Engineer: How does an antibody grip a surface where leucines and prolines lie among charged side chains, covering the greasy parts while leaving the charges with partners? The target is 50S ribosomal protein L11 methyltransferase from Enterobacteriaceae.

Target sequence: MIDFGCGSGILAIAALKLGAAKAIGVDIDPQAIQASRDNAERNGVSDRLELYLPKDQPDAMKADVVVANILAGPLRELAPLISVLPVEGGLLGLSGILASQAESVCDAYAELFTLDPVRRKRRVVPHYWP

Starting Fv: VH: QVQLVQSGAEVKKPGSSVKVSCKVSGGSFFYFGYNWVRQAPGQGLEWMGRINLYYGTENYAQKFQGRVTITADESTSTAYMELSSLRSEDTAVYYCARSLGNLGPDIWGQGTMVTVSS VL: DIQMTQSPSSLSASVGDRVTITCQASQDIGTYLNWYQHKPGKAPNLLISDATSLQTGVPSRFSGSGSGTHFTFTISSLQPEDIATYYCQHFPIRSPATFGQGTKLEIK

In silico complex, binder last:
Amino acid sequence: MIDFGCGSGILAIAALKLGAAKAIGVDIDPQAIQASRDNAERNGVSDRLELYLPKDQPDAMKADVVVANILAGPLRELAPLISVLPVEGGLLGLSGILASQAESVCDAYAELFTLDPVRRKRRVVPHYWP
Amino acid sequence: QVQLVQSGAEVKKPGSSVKVSCKVSGGSFFYFGYNWVRQAPGQGLEWMGRINLYYGTENYAQKFQGRVTITADESTSTAYMELSSLRSEDTAVYYCARSLGNLGPDIWGQGTMVTVSS
Amino acid sequence: DIQMTQSPSSLSASVGDRVTITCQASQDIGTYLNWYQHKPGKAPNLLISDATSLQTGVPSRFSGSGSGTHFTFTISSLQPEDIATYYCQHFPIRSPATFGQGTKLEIK
Repeated sequence: MIDFGCGSGILAIAALKLGAAKAIGVDIDPQAIQASRDNAERNGVSDRLELYLPKDQPDAMKADVVVANILAGPLRELAPLISVLPVEGGLLGLSGILASQAESVCDAYAELFTLDPVRRKRRVVPHYWP
Repeated sequence: QVQLVQSGAEVKKPGSSVKVSCKVSGGSFFYFGYNWVRQAPGQGLEWMGRINLYYGTENYAQKFQGRVTITADESTSTAYMELSSLRSEDTAVYYCARSLGNLGPDIWGQGTMVTVSS
Repeated sequence: DIQMTQSPSSLSASVGDRVTITCQASQDIGTYLNWYQHKPGKAPNLLISDATSLQTGVPSRFSGSGSGTHFTFTISSLQPEDIATYYCQHFPIRSPATFGQGTKLEIK
């Protein structure tokens, strides 16, 4: 699992507690990375969580499940980078999107999907994923 | 829509410096690289350098190392390129261009003509 | 800095012809290579990124292939509006980028 814009690590840690083998969290804020590290330790999942500032992140990251929780504007603009993070047939979850913005964000990812033979489904859901 | 709007044409004397601005509107500023590319008359495209705010990096072509400085101001969403110790062969159109990761720059400014003559 | 060498330097072809331009890197660059079209008086136009990925709105007659050190750009059926100079570009994430010297394409 990749948690893009991981914040305090809540989503990545929850995925590990629910049985994910490992997770990667990326955030621009060093304090968010530290909070994620501390929270992973408190939850006993530190050995399965990798955390990166952008300067340290791997050039090629892939996962079965990718979650991106950033603002809708950047989410549209970063679609070329985010769309290649899921493995073929993987899942991409987008969150933090207002209903009025959902179509334009989905269009940005649907366009890039046409360059990939595997179709991806995305939902505008704040709490839909278990 | 995202636009990159550059400062106007400049005429400079040899030995002086020039600073070209590139203002970004209609999109976010932080997640991208801002590249500077020039084309002298009758010559090809020449990549000069890039500042990448997301990765926190600056890279310069060896040819310009020590003469070019690329900066960015997040509060005004503006990138800058300063070229010092100007010579007549620095006469060129200078472009700023926005990039995402390893994907090539896809959004370009209108270009800024810099003429170096005595 | 990595050297990028294009072949040929100039090319003349007829409408409908298949056009091929090659680009060779001085070392292995993976797929970190782009192709640009540049017309006089306009900013360069990105056609292909990451060696093979066609940009949105770019006609399907344009294609790219290759990895490592040898890359090919193809126009399957040349159109009058394709008169331009074409550039390959190595574009890595964390190191200097380099353009090829360009290929000037003209219509016979």

Analyst: It needs both nonpolar packing and well-placed polar groups. Every structure and outcome here is computed, with binding predicted from a model's interface score rather than measured. H: and L: mark the antibody's heavy and light chains, each numbered sequentially, and unprefixed residues are the target's. Each round is compared with the parent, the best design so far.

Engineer: What does H:Y54H+H:G101K do?

Analyst: Predicted binding is much weaker. In the parent, H:Y54 in CDR-H2 rests on I28 and P54 and hydrogen-bonds to Q57, while H:G101 in CDR-H3 grazes L81. The variant has no reliable pose. Histidine may cover too little nonpolar surface, or lysine may crowd L81.

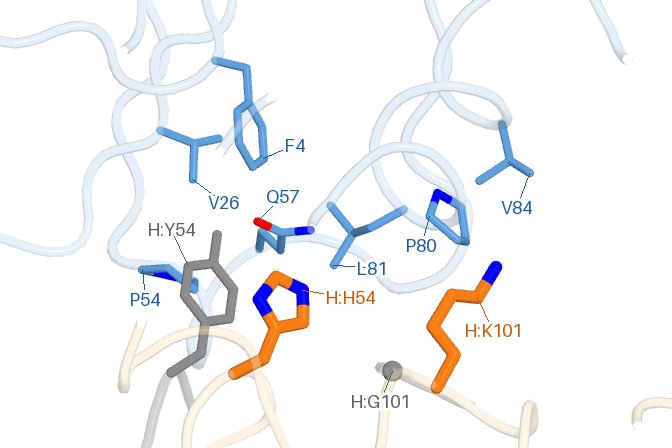
H:Y54H+H:G101K near P54, Q57 and L81, with old side chains gray, new ones orange and target residues blue. Here and below, any dashes link polar atoms that lie close in one sampled model; the text goes by what most predictions agree on, which may be fewer bonds.

Engineer: And H:F30L+H:Y54G+H:L100F+H:L103F?

Analyst: It scores far below the parent, with no dependable placement. H:F30 in CDR-H1 shares I28 with H:Y54. In CDR-H3, H:L100 covers the helical residues L78, P80 and L81, and H:L103 meets P80. Trimming one hydrophobic contact area while enlarging the other could spoil both.

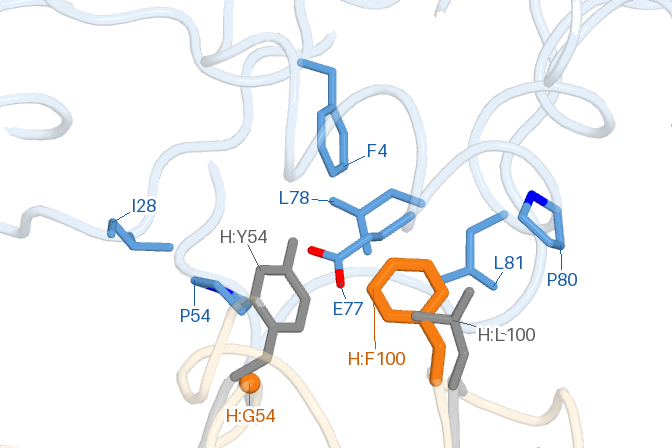
H:L100F and H:Y54G, laid onto the parent's pose, with I28, P54, L78, P80 and L81.

Engineer: How about H:Y55F+H:L103P?

Analyst: The predicted effect is strongly negative. The parent sets H:Y55 against P54 and H:L103 against P80, but the variant's pose is uncertain. Proline could distort CDR-H3, though the lost tyrosine hydroxyl may also matter.

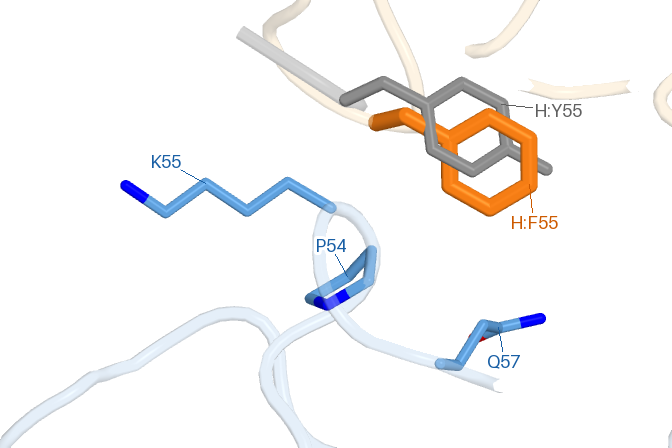
H:Y55F with P54, K55 and Q57.

Engineer: What about H:Y54F+H:T57V+H:N102H+L:Y32F?

Analyst: Predicted binding is improved, and this becomes the parent. H:F54 keeps the packing on I28 and P54 without the hydrogen bond to Q57. In CDR-L1, L:F32 lies against D59, which the tyrosine only brushed. H:57 and H:102 make no lasting contact before or after, and H:R98 loses its salt bridge to E77. Better ring packing may outweigh the polar losses, but no substitution is isolated.

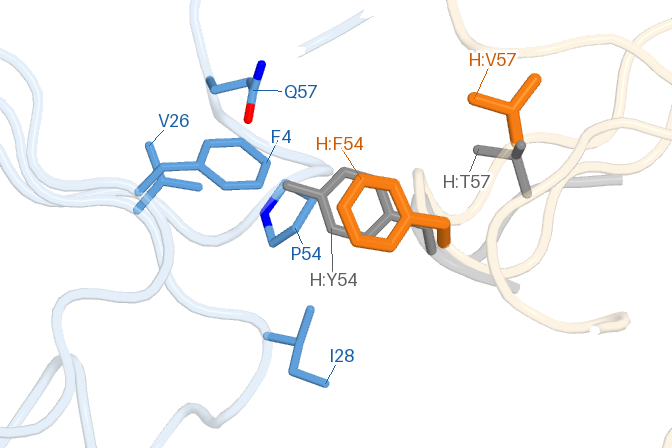
H:Y54F and H:T57V with I28, P54 and Q57.

Engineer: Next, H:F32K+H:Y55Q?

Analyst: That is far inferior by the score. H:F32 in CDR-H1 leans on E77, and H:Y55 now covers P54 and Q57. With both rings gone, no convincing pose emerges. Lysine complements glutamate in charge, but flexible polar chains may replace flat packing surfaces poorly.

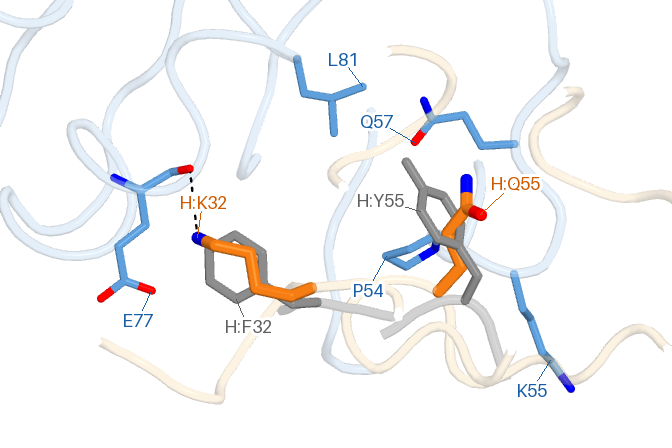
H:Y55Q+H:F32K with P54, Q57 and E77.

Engineer: What comes of H:L100I+L:R94G?

Analyst: Predicted binding is reduced. H:I100 keeps P80 and L81 but misses L78. L:R94 in CDR-L3 hydrogen-bonds to the backbone of P54, K55 and Q57, rests on K55 and forms a salt bridge with D59; glycine keeps none of this. The pose moves, and L:I93 leaves D59. The missing arginine network is a plausible cause, though isoleucine may contribute.

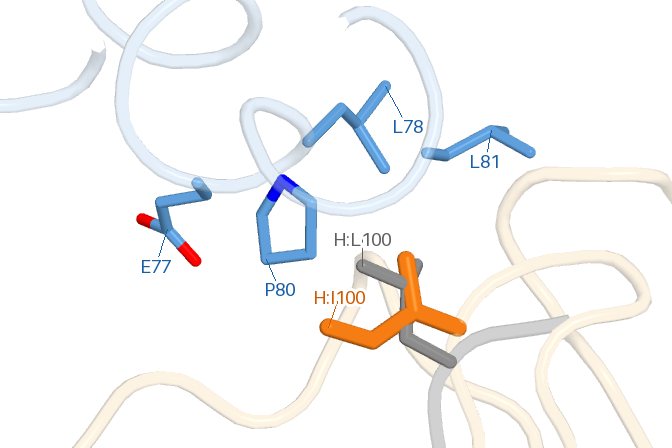
H:L100I with L78, P80 and L81.

Engineer: And H:F54V+H:Y55D+H:L100V+L:F32D?

Analyst: This scores far below the parent and yields no trustworthy pose. Four packing side chains shrink together. The valines may fall short of I28 and L78, while one aspartate replaces the ring on P54 and Q57 and the other risks repelling D59.

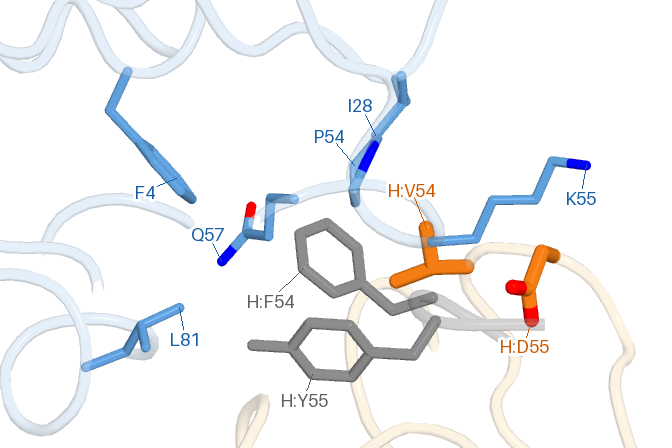
H:F54V and H:Y55D with I28, P54 and Q57.

Engineer: What does H:G56E+H:D106S give?

Analyst: Predicted binding is stronger, so both carry forward. Neither old residue holds a steady contact. H:E56 in CDR-H2 now lies against K55, a suitable charge match, although no salt bridge is predicted. H:S106 in CDR-H3 stays off the target, so any contribution from it is probably indirect.

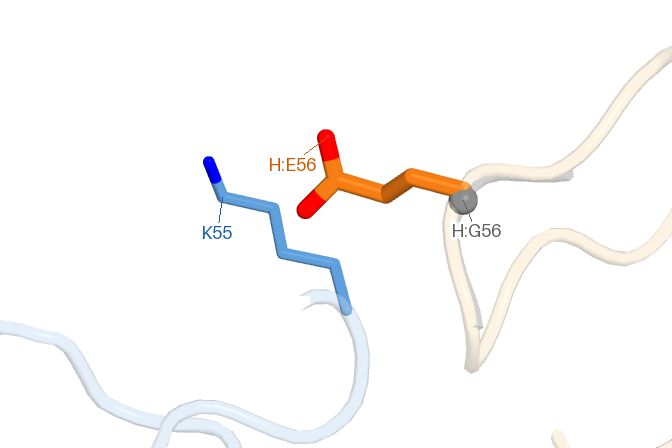
H:G56E beside K55.

Engineer: How does H:F54W+H:L100S fare?

Analyst: The predicted effect is sharply negative. The parent's H:F54 now reaches W129 as well as I28 and P54; tryptophan keeps only the latter two. Serine gives up the leucine's packing and merely skims E77 and L81. H:Y31 in CDR-H1 loses W129 and its hydrogen bond to the P130 backbone. H:F32 gains L78, H:L103 gains L81 and H:R98 regains E77, apparently without making up the loss.

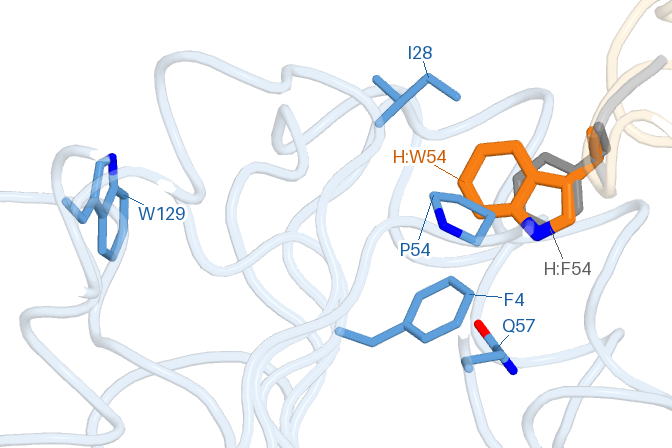
H:F54W with I28, P54 and W129.

Engineer: What about H:G27K+H:F32H+H:F54V+H:L103W?

Analyst: It is much inferior by the score, and its placement is unresolved. In the parent, H:G27 grazes E77 and H:F32 packs there. Changing both, shrinking H:F54 and putting a bulky indole where leucine meets P80 offers several possible causes that cannot be separated.

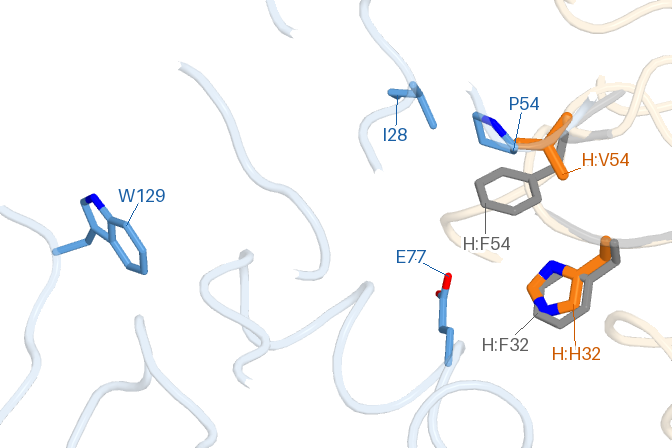
H:F54V and H:F32H with I28, P54, E77 and W129.

Engineer: And H:S28R+H:F32L+H:Y55H+H:E56I?

Analyst: Predicted binding is greatly reduced. H:S28 in CDR-H1 hydrogen-bonds to E77, including through the backbone. The other substitutions alter the packing on E77, P54 and Q57 and remove the acid beside K55. Without a credible pose, the contacts cannot say which matters.

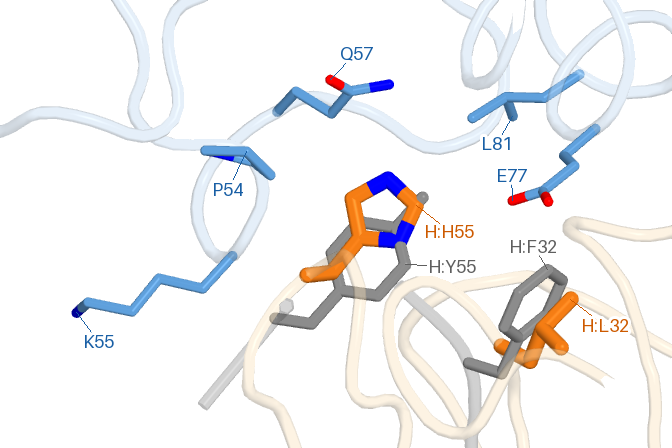
H:Y55H and H:F32L with P54, Q57 and E77.

Engineer: What happens with H:S28R+H:E56M?

Analyst: The pair scores far below the parent, again without a settled pose. The rings remain this time, so suspicion falls on replacing the serine at E77, removing the charge beside K55, or both.

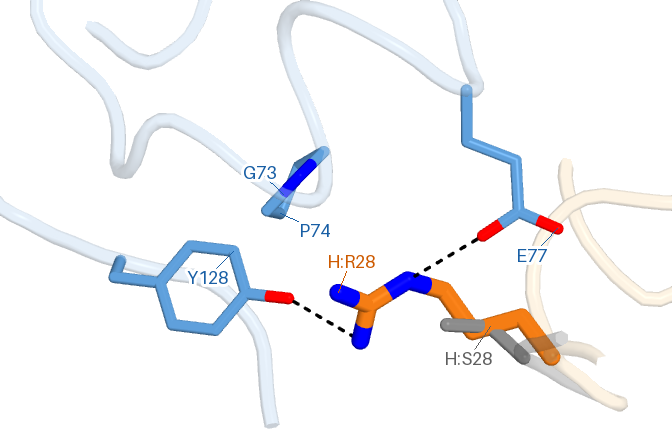
H:S28R with G73, P74 and E77.

Engineer: How about H:S28Q+H:F54E?

Analyst: Predicted binding is far weaker. H:Q28 keeps the backbone hydrogen bond to E77 and trades the other for packing. H:E54 still touches I28 and P54 but loses W129, and a carboxylate probably suits that nonpolar patch badly. H:Y31 loses W129 and P130, and H:Y55 loses Q57, although H:F32 gains L78 and the H:R98 bridge to E77 returns.

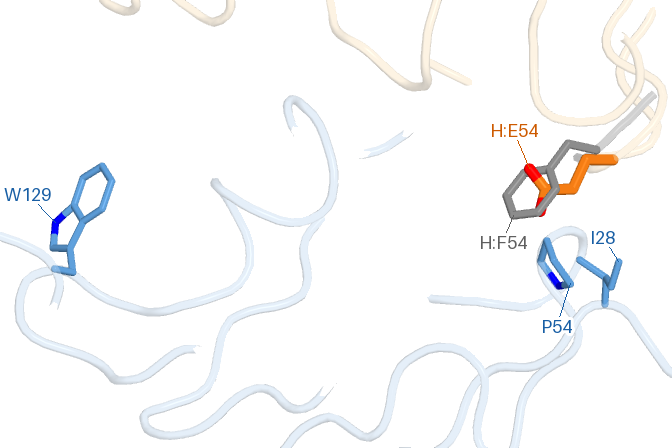
H:F54E with I28, P54 and W129.

Engineer: And H:S28R+H:P105L?

Analyst: The predicted effect is positive, making this the parent. Where serine offered only hydrogen bonds, H:R28 stretches along G73, P74 and E77, keeps the backbone hydrogen bond and forms a salt bridge with E77. H:R98 bridges to E77 again too. H:105 has no steady contact either way, but losing proline could reshape CDR-H3. Both earlier H:R28 variants also replaced H:E56, which hints that the glutamate matters, though they lacked H:L105 as well.

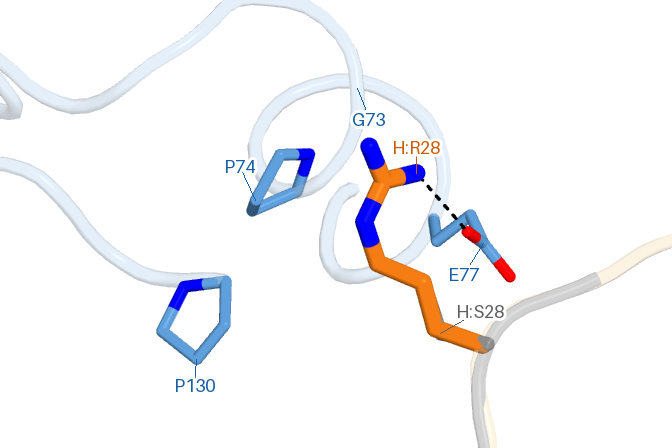
H:S28R with G73, P74, E77 and P130.

Engineer: What does H:F32K+H:Y55K do?

Analyst: It scores far below the parent, with no reliable pose. As in the earlier round at these positions, the rings on E77 and on P54 and Q57 disappear together. H:K55 could also be repelled by the target's K55.

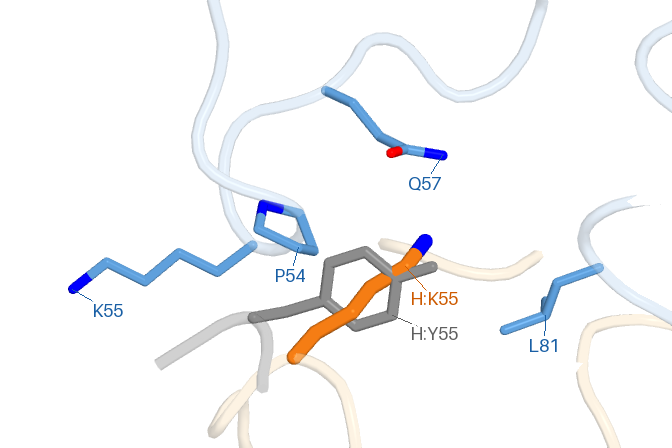
H:Y55K with P54, K55 and Q57.

Engineer: And H:F54Y+H:L100F?

Analyst: Predicted binding is much reduced. H:Y54 keeps I28 and P54 but loses W129, and H:F100 holds P80 without L78 or L81. H:F30 leaves I28, and H:Y31 loses W129 and P130. Tyrosine at H:54 works in the starting pose, so the rigid ring at H:100 may be the greater problem, though neither is tested alone.

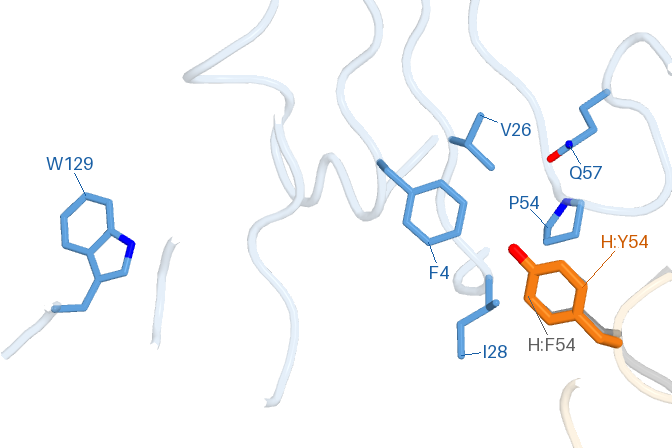
H:F54Y with I28, P54, Q57 and W129.

Engineer: Which design is best overall?

Analyst: The one carrying H:S28R+H:Y54F+H:G56E+H:T57V+H:N102H+H:P105L+H:D106S+L:Y32F. It is far superior to the start by the score, with a confidently predicted interface.

Final Fv: VH: QVQLVQSGAEVKKPGSSVKVSCKVSGGRFFYFGYNWVRQAPGQGLEWMGRINLFYEVENYAQKFQGRVTITADESTSTAYMELSSLRSEDTAVYYCARSLGHLGLSIWGQGTMVTVSS VL: DIQMTQSPSSLSASVGDRVTITCQASQDIGTFLNWYQHKPGKAPNLLISDATSLQTGVPSRFSGSGSGTHFTFTISSLQPEDIATYYCQHFPIRSPATFGQGTKLEIK

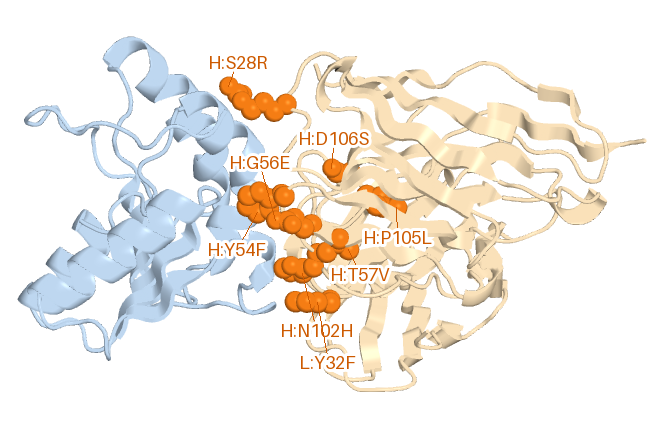
The final complex, with the target pale blue, the binder pale orange and side chains that differ from the start as orange spheres.

Engineer: What does this target want from a binder?

Analyst: The predictions favor nonpolar packing flanked by matched charges. Rings at H:F30, H:F54 and H:Y55 cover I28, P54, Q57 and W129. H:Y31 spans P74, L78 and W129 and hydrogen-bonds to the backbone of W129 and P130. Leucines at H:100 and H:103 fit the helical patch around P80.

E77 takes two arginines, H:R28 and H:R98, plus the ring of H:F32. K55 has an acidic neighbor in H:E56. L:R94 ties D59 to the nearby target backbone, with L:F32 and L:I93 packing alongside, and L:T56 hydrogen-bonds to E111.

Because substitutions always come in groups, the cautions are inferences. The predictions argue against small or charged residues in place of the rings, against replacing either CDR-H3 leucine, and against removing H:E56 or L:R94.